The target was a HEAT repeat domain-containing protein from Acutalibacter.

Target sequence: MKGTVKMGKLEKIEKFATKGKVDKLLSFLHDPDRQVCLRAIEALGGFTSQIDVLGALAEMMDDGDVVQRKAAAESFASSEGSYAESVLMHRLEQETDAGVKEAMRESLASIKSHTK

Starting minibinder sequence: MKKSESEEFQRLQQEVLAKLYGYGREMGISHSELIEIVKSMSEEEAEEFLKNSDDPIEYIKRLMRRR

The predicted pose of the binder on its target:
Amino acid sequence: MKGTVKMGKLEKIEKFATKGKVDKLLSFLHDPDRQVCLRAIEALGGFTSQIDVLGALAEMMDDGDVVQRKAAAESFASSEGSYAESVLMHRLEQETDAGVKEAMRESLASIKSHTK
Amino acid sequence: MKKSESEEFQRLQQEVLAKLYGYGREMGISHSELIEIVKSMSEEEAEEFLKNSDDPIEYIKRLMRRR
Repeated sequence: MKGTVKMGKLEKIEKFATKGKVDKLLSFLHDPDRQVCLRAIEALGGFTSQIDVLGALAEMMDDGDVVQRKAAAESFASSEGSYAESVLMHRLEQETDAGVKEAMRESLASIKSHTK
Repeated sequence: MKKSESEEFQRLQQEVLAKLYGYGREMGISHSELIEIVKSMSEEEAEEFLKNSDDPIEYIKRLMRRR
């Protein structure tokens, strides 16, 4: 099975997410396997109270491909506070992909609803 | 021991980060650099920064040189 190594990394990401091992999750963002990176982005959406997570997701929205940028925007939906709002508002002005823009708008709306 | 930080301290860090982001964006500072700046700040420094807005850009430059 050529996917055995990939399945091992994906399984580790799930384990680290369950245990709250944020530093381990962050390390997977640099993995050359795009599926591993995307899974880490998704898992990090559960830890947006930590600025390391917010910063990493923001960088992914800047530097990622379309799929990665969309996943990072979606992972911002659980965040609270003005940094996340500011990042999404700024990125939305610069973003050209319609799917990514919609994800950014949805996450921004979610963040704003938390303050009401 | 990041998970041992209080929710109050995490909220303080996010407020500082938000304020720094506005200025840092104009200066071309990356998100990673802003995070390292905020992590280098003591709770007392963070509180002073939020209360004091005399020259936020010079404050950012000073913190960056400290690194």

Nothing was measured at the bench, and every structure and effect on binding here is a model's prediction.

## Round 1: K2N and R25L

Given K2N and R25L, the variant was expected to bind about as well as the starting design, and neither edit was kept. Binder position 2, in a loop, made no steady target contact as lysine or asparagine. On the binder's first helix, Leu25 lay against the target's His90 as Arg25 had, suggesting that this contact did not need a positive charge.

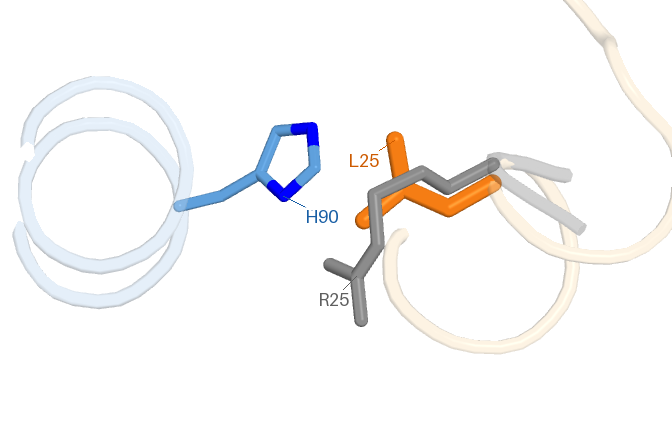
R25L beside the target's His90, with the old side chain in gray, the new one in orange and target residues in blue. Each close-up shows one of several predicted models, with close polar atoms joined by dashes; only those that persist from model to model count as bonds in the text.

## Round 2: L17W

Once L17W was made, predicted binding fell below that of the best design so far, and the edit was dropped. Leu17, on the first helix, had rested against the target's Ile51 and Tyr83. Tryptophan reached Leu54, Gly55, Ala58 and Val87 instead, and the binder shifted. Its Ala18 left the target's Ser82, and its Tyr21 traded Tyr83 and Ser86 for Ala58. The large ring probably could not fit the original arrangement, and a new salt bridge from Arg25 to the target's Asp62 did not compensate.

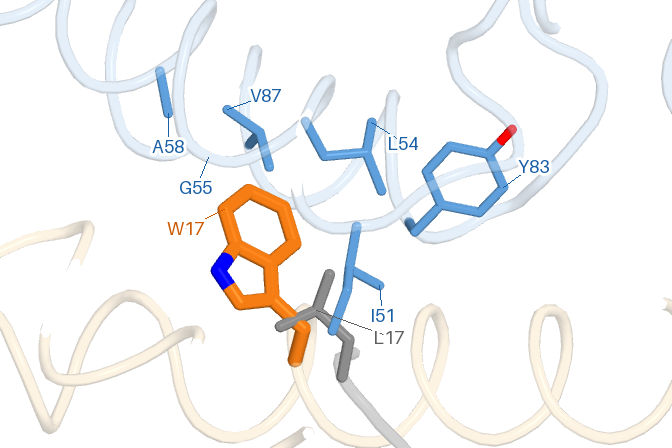
L17W with the target's Ile51, Leu54, Gly55, Ala58, Tyr83 and Val87.

## Round 3: K2R and R25N

Binding strength with K2R and R25N was modelled as roughly level with the best design so far, so neither was adopted. Binder position 2 again had no steady partner. Asn25 kept the packing on the target's His90 and added a hydrogen bond to it, while the binder's Tyr21 also reached His90. A hydrogen bond can earn little when it merely replaces one made with water, which may have been the case here.

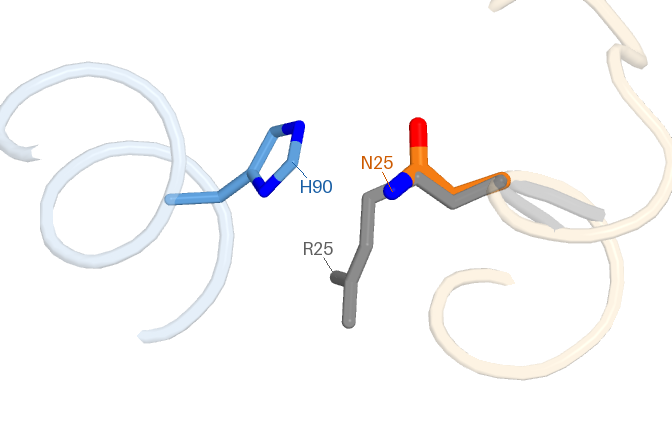
R25N beside the target's His90.

## Round 4: L17I and Y21M

After L17I and Y21M, computed binding was weaker, and both were discarded. Ile17 held on to the target's Tyr83 but lost Ile51, and Met21 kept Tyr83 and Ser86 but lost Val87. On the binder's second helix, His31 and Ser32 came away from the target's Glu59, and His31 also left Ala58, although Gln14 and Lys39 picked up Ile51. A flexible methionine may have covered the surface less well than a flat ring, but this round could not separate the edits.

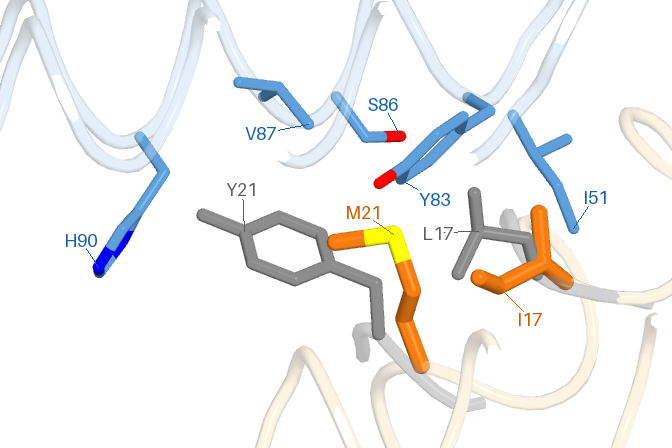
Y21M and L17I with the target's Ile51, Tyr83, Ser86, Val87 and His90.

## Round 5: Y21V and R25L

The prediction was that Y21V with R25L weakened binding, so the starting design stayed in place. Binder Tyr21 had spanned the target's Tyr83, Ser86 and Val87, whereas the short valine reached only Tyr83. Leu25 now only grazed His90, and the binder's Glu36 came near the target's Asp52, a like charge. Since R25L had been tolerated in round 1, losing the ring at position 21 was the likelier cause.

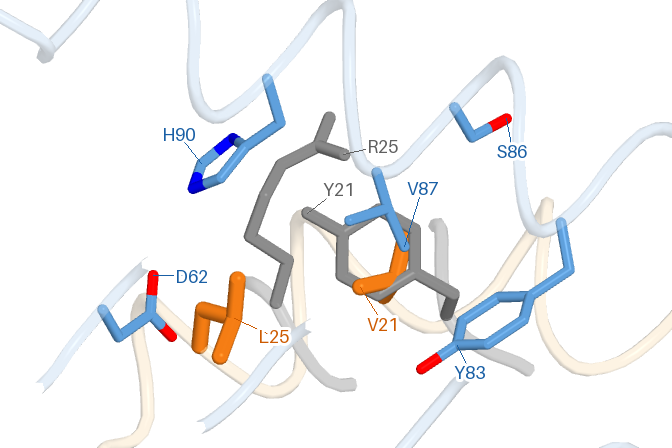
Y21V and R25L with the target's Tyr83, Ser86, Val87 and His90.

## Round 6: K2D and L17A

K2D and L17A left predicted affinity about where it was, and were not carried forward. Asp2 made no steady target contact. Ala17 still touched the target's Tyr83, but both it and the binder's Val38 lost Ile51. Meanwhile the binder's Tyr21 packed on His90 and its Arg25 hydrogen-bonded to it, perhaps offsetting the loss. Position 17 seemed to accept shrinking more readily than added bulk, which cast further suspicion on Y21M in round 4.

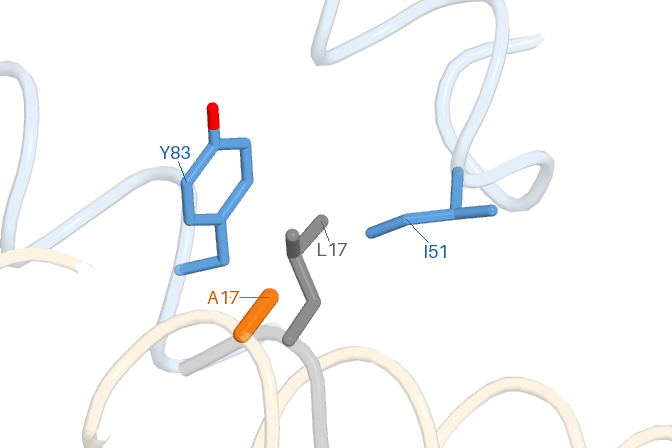
L17A with the target's Ile51 and Tyr83.

## Round 7: I35V

Given I35V, the variant was expected to surpass the best design so far, and it took over that role. Ile35, on the second helix, had packed on the target's Ile51, Asp52 and Gly55. Valine, a methyl group smaller, kept Ile51 and Asp52, while the binder's His31 took up Gly55 and its Lys39 gained Ile51. Glycine has no side chain, so trimming the residue opposite may have let the helices sit closer. The gain came despite binder Glu36 approaching the similarly charged target Asp52.

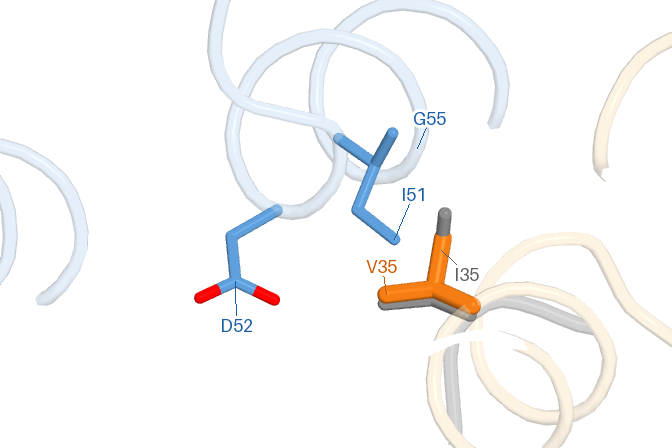
I35V with the target's Ile51, Asp52 and Gly55.

## Round 8: S32A

With S32A in place, binding was expected to stay about level, and the edit was set aside. Ser32, on the second helix, had hydrogen-bonded to the target's Glu59 through both its backbone and its hydroxyl. Alanine retained the backbone bond, so the hydroxyl appeared dispensable.

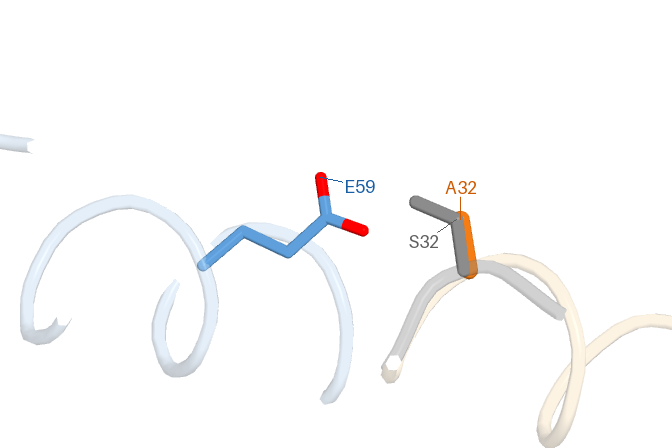
S32A beside the target's Glu59.

## Round 9: Q14M and H31R

Binding strength with Q14M and H31R was computed to be far lower than for the best design so far, and both were dropped. On the first helix, Met14 gave up glutamine's hydrogen bond to the backbone of the target's Ser49 but packed on Ser49, Ile51, Leu54 and Tyr83.

Binder His31 had nestled against the target's Gly55, Ala58, Glu59 and Tyr83, hydrogen-bonding to Asp62 and Tyr83. Arginine kept only Ala58 and a salt bridge to Asp62, and neighbouring Ser32 lost its backbone bond to Glu59. The heavier losses around position 31 suggested that the damage lay there, though neither edit was tried alone.

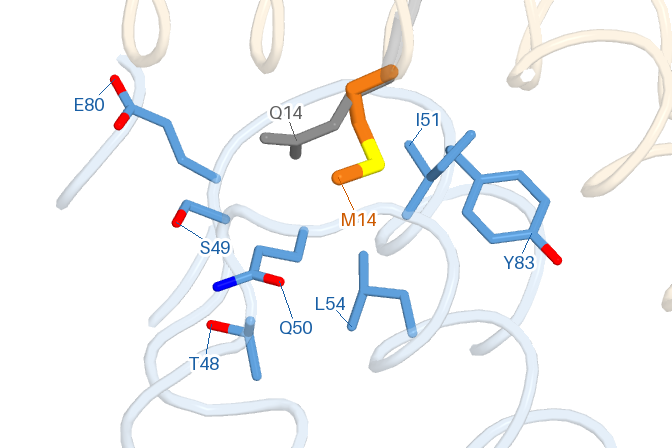
Q14M with the target's Ser49, Ile51, Leu54 and Tyr83.

## Round 10: A18M and H31Y

After A18M and H31Y, predicted binding was much weaker, and neither was retained. Met18, on the first helix, touched the target's Ser82 and Tyr83 just as alanine had. Tyr31 packed on Gly55, Ala58, Glu59 and Asp62, but lost histidine's hydrogen bonds and all contact with Tyr83. Other binder contacts went too: Tyr21 with Ser86, Arg25 with His90, and the Ser32 backbone with Glu59. An aromatic ring alone seemed unable to replace histidine, although extra bulk at position 18 might also have pushed the chains apart.

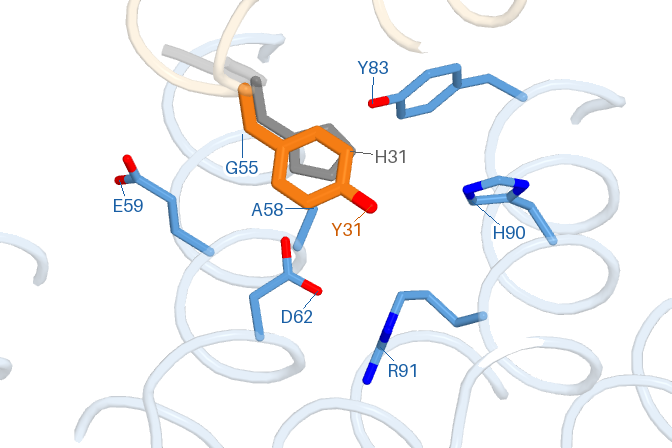
H31Y with the target's Gly55, Ala58, Glu59, Asp62 and Tyr83.

## Round 11: S30E and H31R

The model's estimate was that S30E with H31R weakened binding sharply, and the pair was discarded. Ser30, in a binder loop, had only brushed the target's Glu59, and Glu30 had no steady contact. This time Arg31 made both a salt bridge to Asp62 and a hydrogen bond to Tyr83, but it packed on neither Gly55 nor Tyr83. Binder Ser32 also lost its side-chain bond to Glu59.

Every His31 replacement had come with another edit, yet all had lost the packing on Tyr83 and fared far worse. Histidine's compact fit therefore seemed to matter along with its hydrogen bonds.

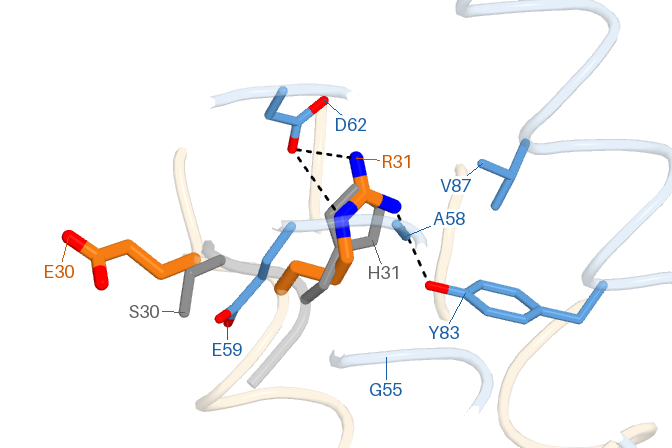
H31R and S30E with the target's Gly55, Ala58, Glu59, Asp62 and Tyr83.

## Round 12: Y21F

Y21F kept modelled affinity essentially unchanged, so the binder retained its tyrosine. Phenylalanine covered the same target residues: Tyr83, Ser86, Val87 and His90. Together with the methionine and valine variants, this suggested that the ring did the work and the hydroxyl added little.

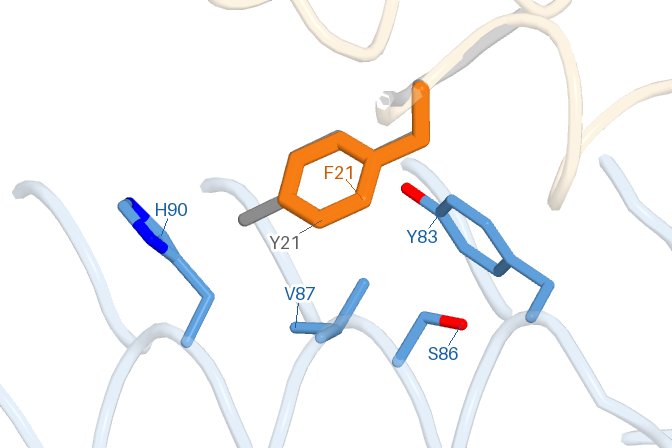
Y21F with the target's Tyr83, Ser86, Val87 and His90.

## Round 13: Q14A

Given Q14A, the variant was expected to roughly equal the best design so far, and it was not adopted. Binder Gln14 had hydrogen-bonded to the backbone of the target's Ser49 and packed on Leu54. Alanine only skimmed Ile51, Leu54 and Tyr83. Glutamine's contacts may have done little more than repay the cost of placing a polar group by this largely hydrophobic patch.

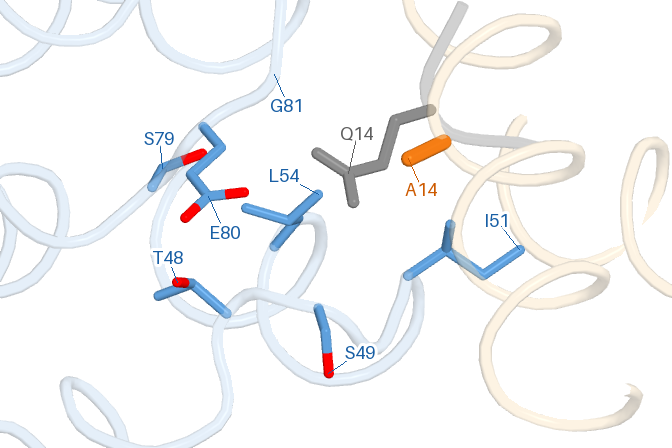
Q14A with the target's Ser49, Ile51 and Leu54.

## Round 14: R11K and Y21F

Once R11K and Y21F were combined, predicted binding stayed about level, and neither was kept. Phe21 again matched tyrosine's contacts. Arg11, on the first helix, had formed a salt bridge with the target's loop residue Glu80, whereas lysine found no steady partner. As Y21F alone had been neutral, that bridge seemed to contribute little.

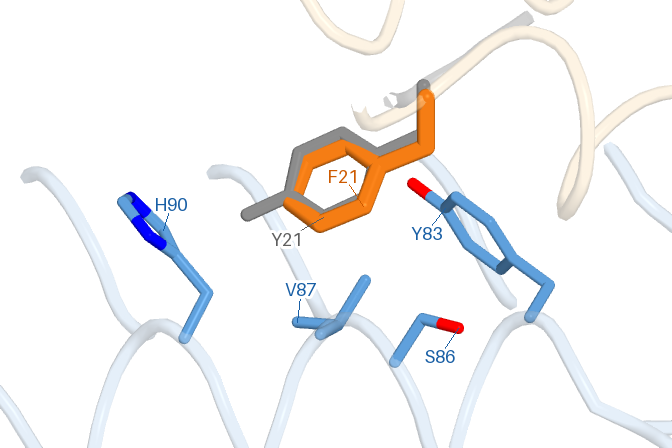
Y21F with the target's Tyr83, Ser86, Val87 and His90.

## Round 15: Q14I and S32A

Binding strength with Q14I and S32A was predicted to be higher than for the best design so far, and both were carried forward alongside I35V. Ile14 gave up the hydrogen bond to the target's Ser49 backbone and packed on Ser49 and Leu54. Ala32 kept its backbone bond to Glu59. Because S32A alone had been neutral, Q14I was the probable source of the gain. Isoleucine plausibly buried hydrophobic surface that alanine was too short to cover and that suited glutamine poorly.

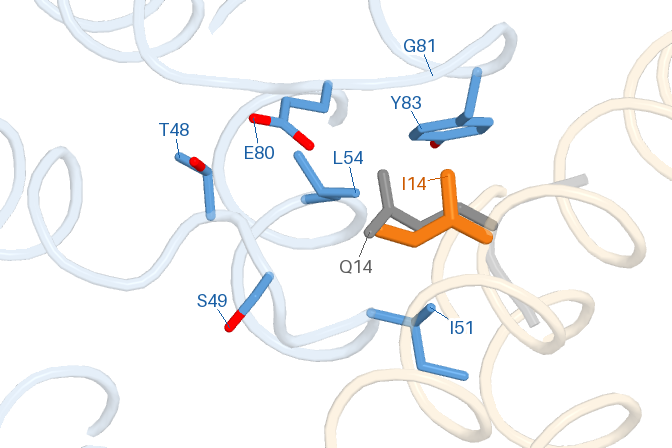
Q14I with the target's Ser49, Ile51, Leu54 and Tyr83.

## Round 16: Y59R and M64R

After Y59R and M64R, computed binding was stronger, and both joined the best design so far. These positions lay on the binder's fourth helix and made no steady target contact before or after, so the contacts did not explain the result. An effect on the binder's fold or overall charge was possible, and neither edit could be credited alone.

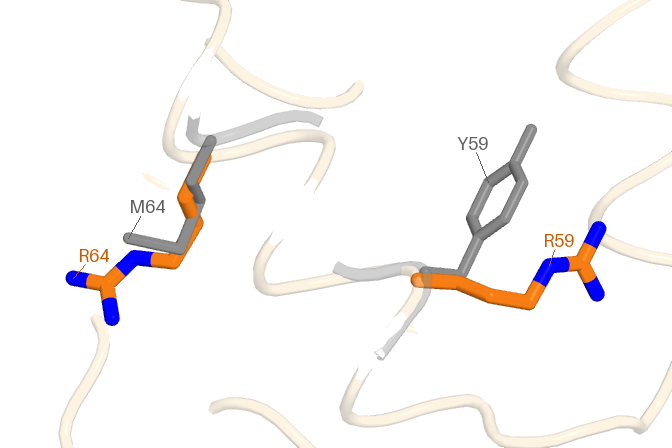
Y59R and M64R, with no target residue near enough to be drawn.

## Round 17: R11K

The prediction was that R11K left binding about the same, and it was not kept. In this background the binder's Arg11 had no steady target contact, and lysine only brushed the target's Glu80. As in round 14, little seemed to depend on this pairing.

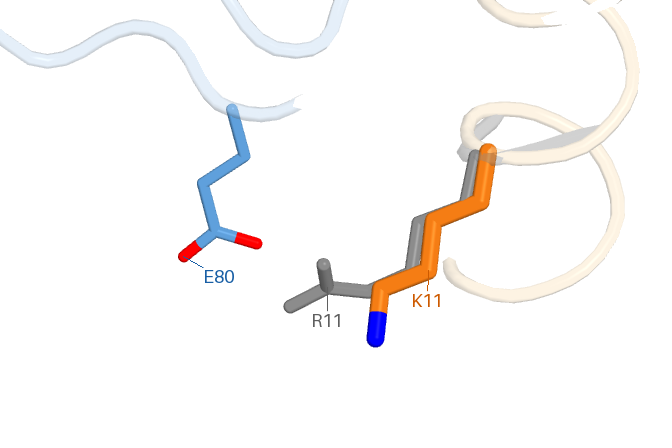
R11K beside the target's Glu80.

## The final design

The best design overall came from round 16 and carried Q14I, S32A, I35V, Y59R and M64R. It was predicted to bind far better than the starting design, with a confidently modelled interface.

Final sequence: MKKSESEEFQRLQIEVLAKLYGYGREMGISHAELVEIVKSMSEEEAEEFLKNSDDPIERIKRLRRRR

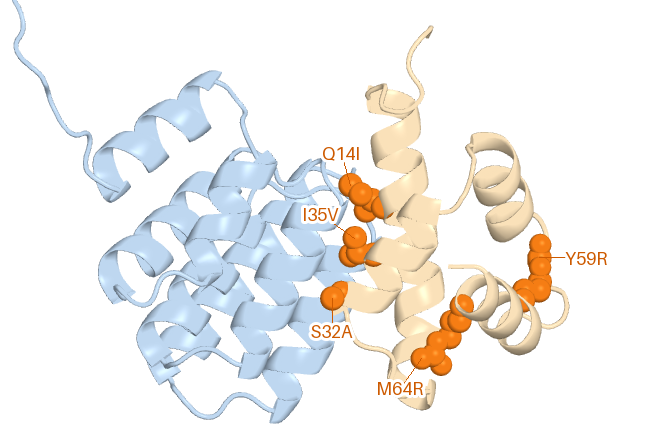
The whole final complex, with the target in pale blue, the binder in pale orange and side chains that differ from the start as orange spheres.

## What the predictions favored

The binder's first two helices carried the interface. The predictions favored histidine at binder position 31, fitted against the target's Gly55, Ala58, Glu59 and Tyr83 and hydrogen-bonded to Asp62 and Tyr83. They also favored an aromatic ring at 21, either tyrosine or phenylalanine, across Tyr83, Ser86 and Val87. Modest hydrophobic side chains suited the patch around the target's Ile51 and Leu54: valine at 35, probably isoleucine at 14, and leucine or even alanine at 17.

Binder positions 2, 11 and 25 tolerated the substitutions tried, and position 32 kept its backbone bond to the target's Glu59 as serine or alanine. Arginines at 59 and 64 were favored as a pair, for reasons that remained unclear. Ala18 and Lys39, which formed a salt bridge to the target's Asp52, stayed in the final interface but were never tested alone.

The predictions argued against tryptophan at 17, losing the ring at 21 and, most strongly, variants that replaced His31. Throughout, close fit appeared to count for more than an added hydrogen bond or salt bridge.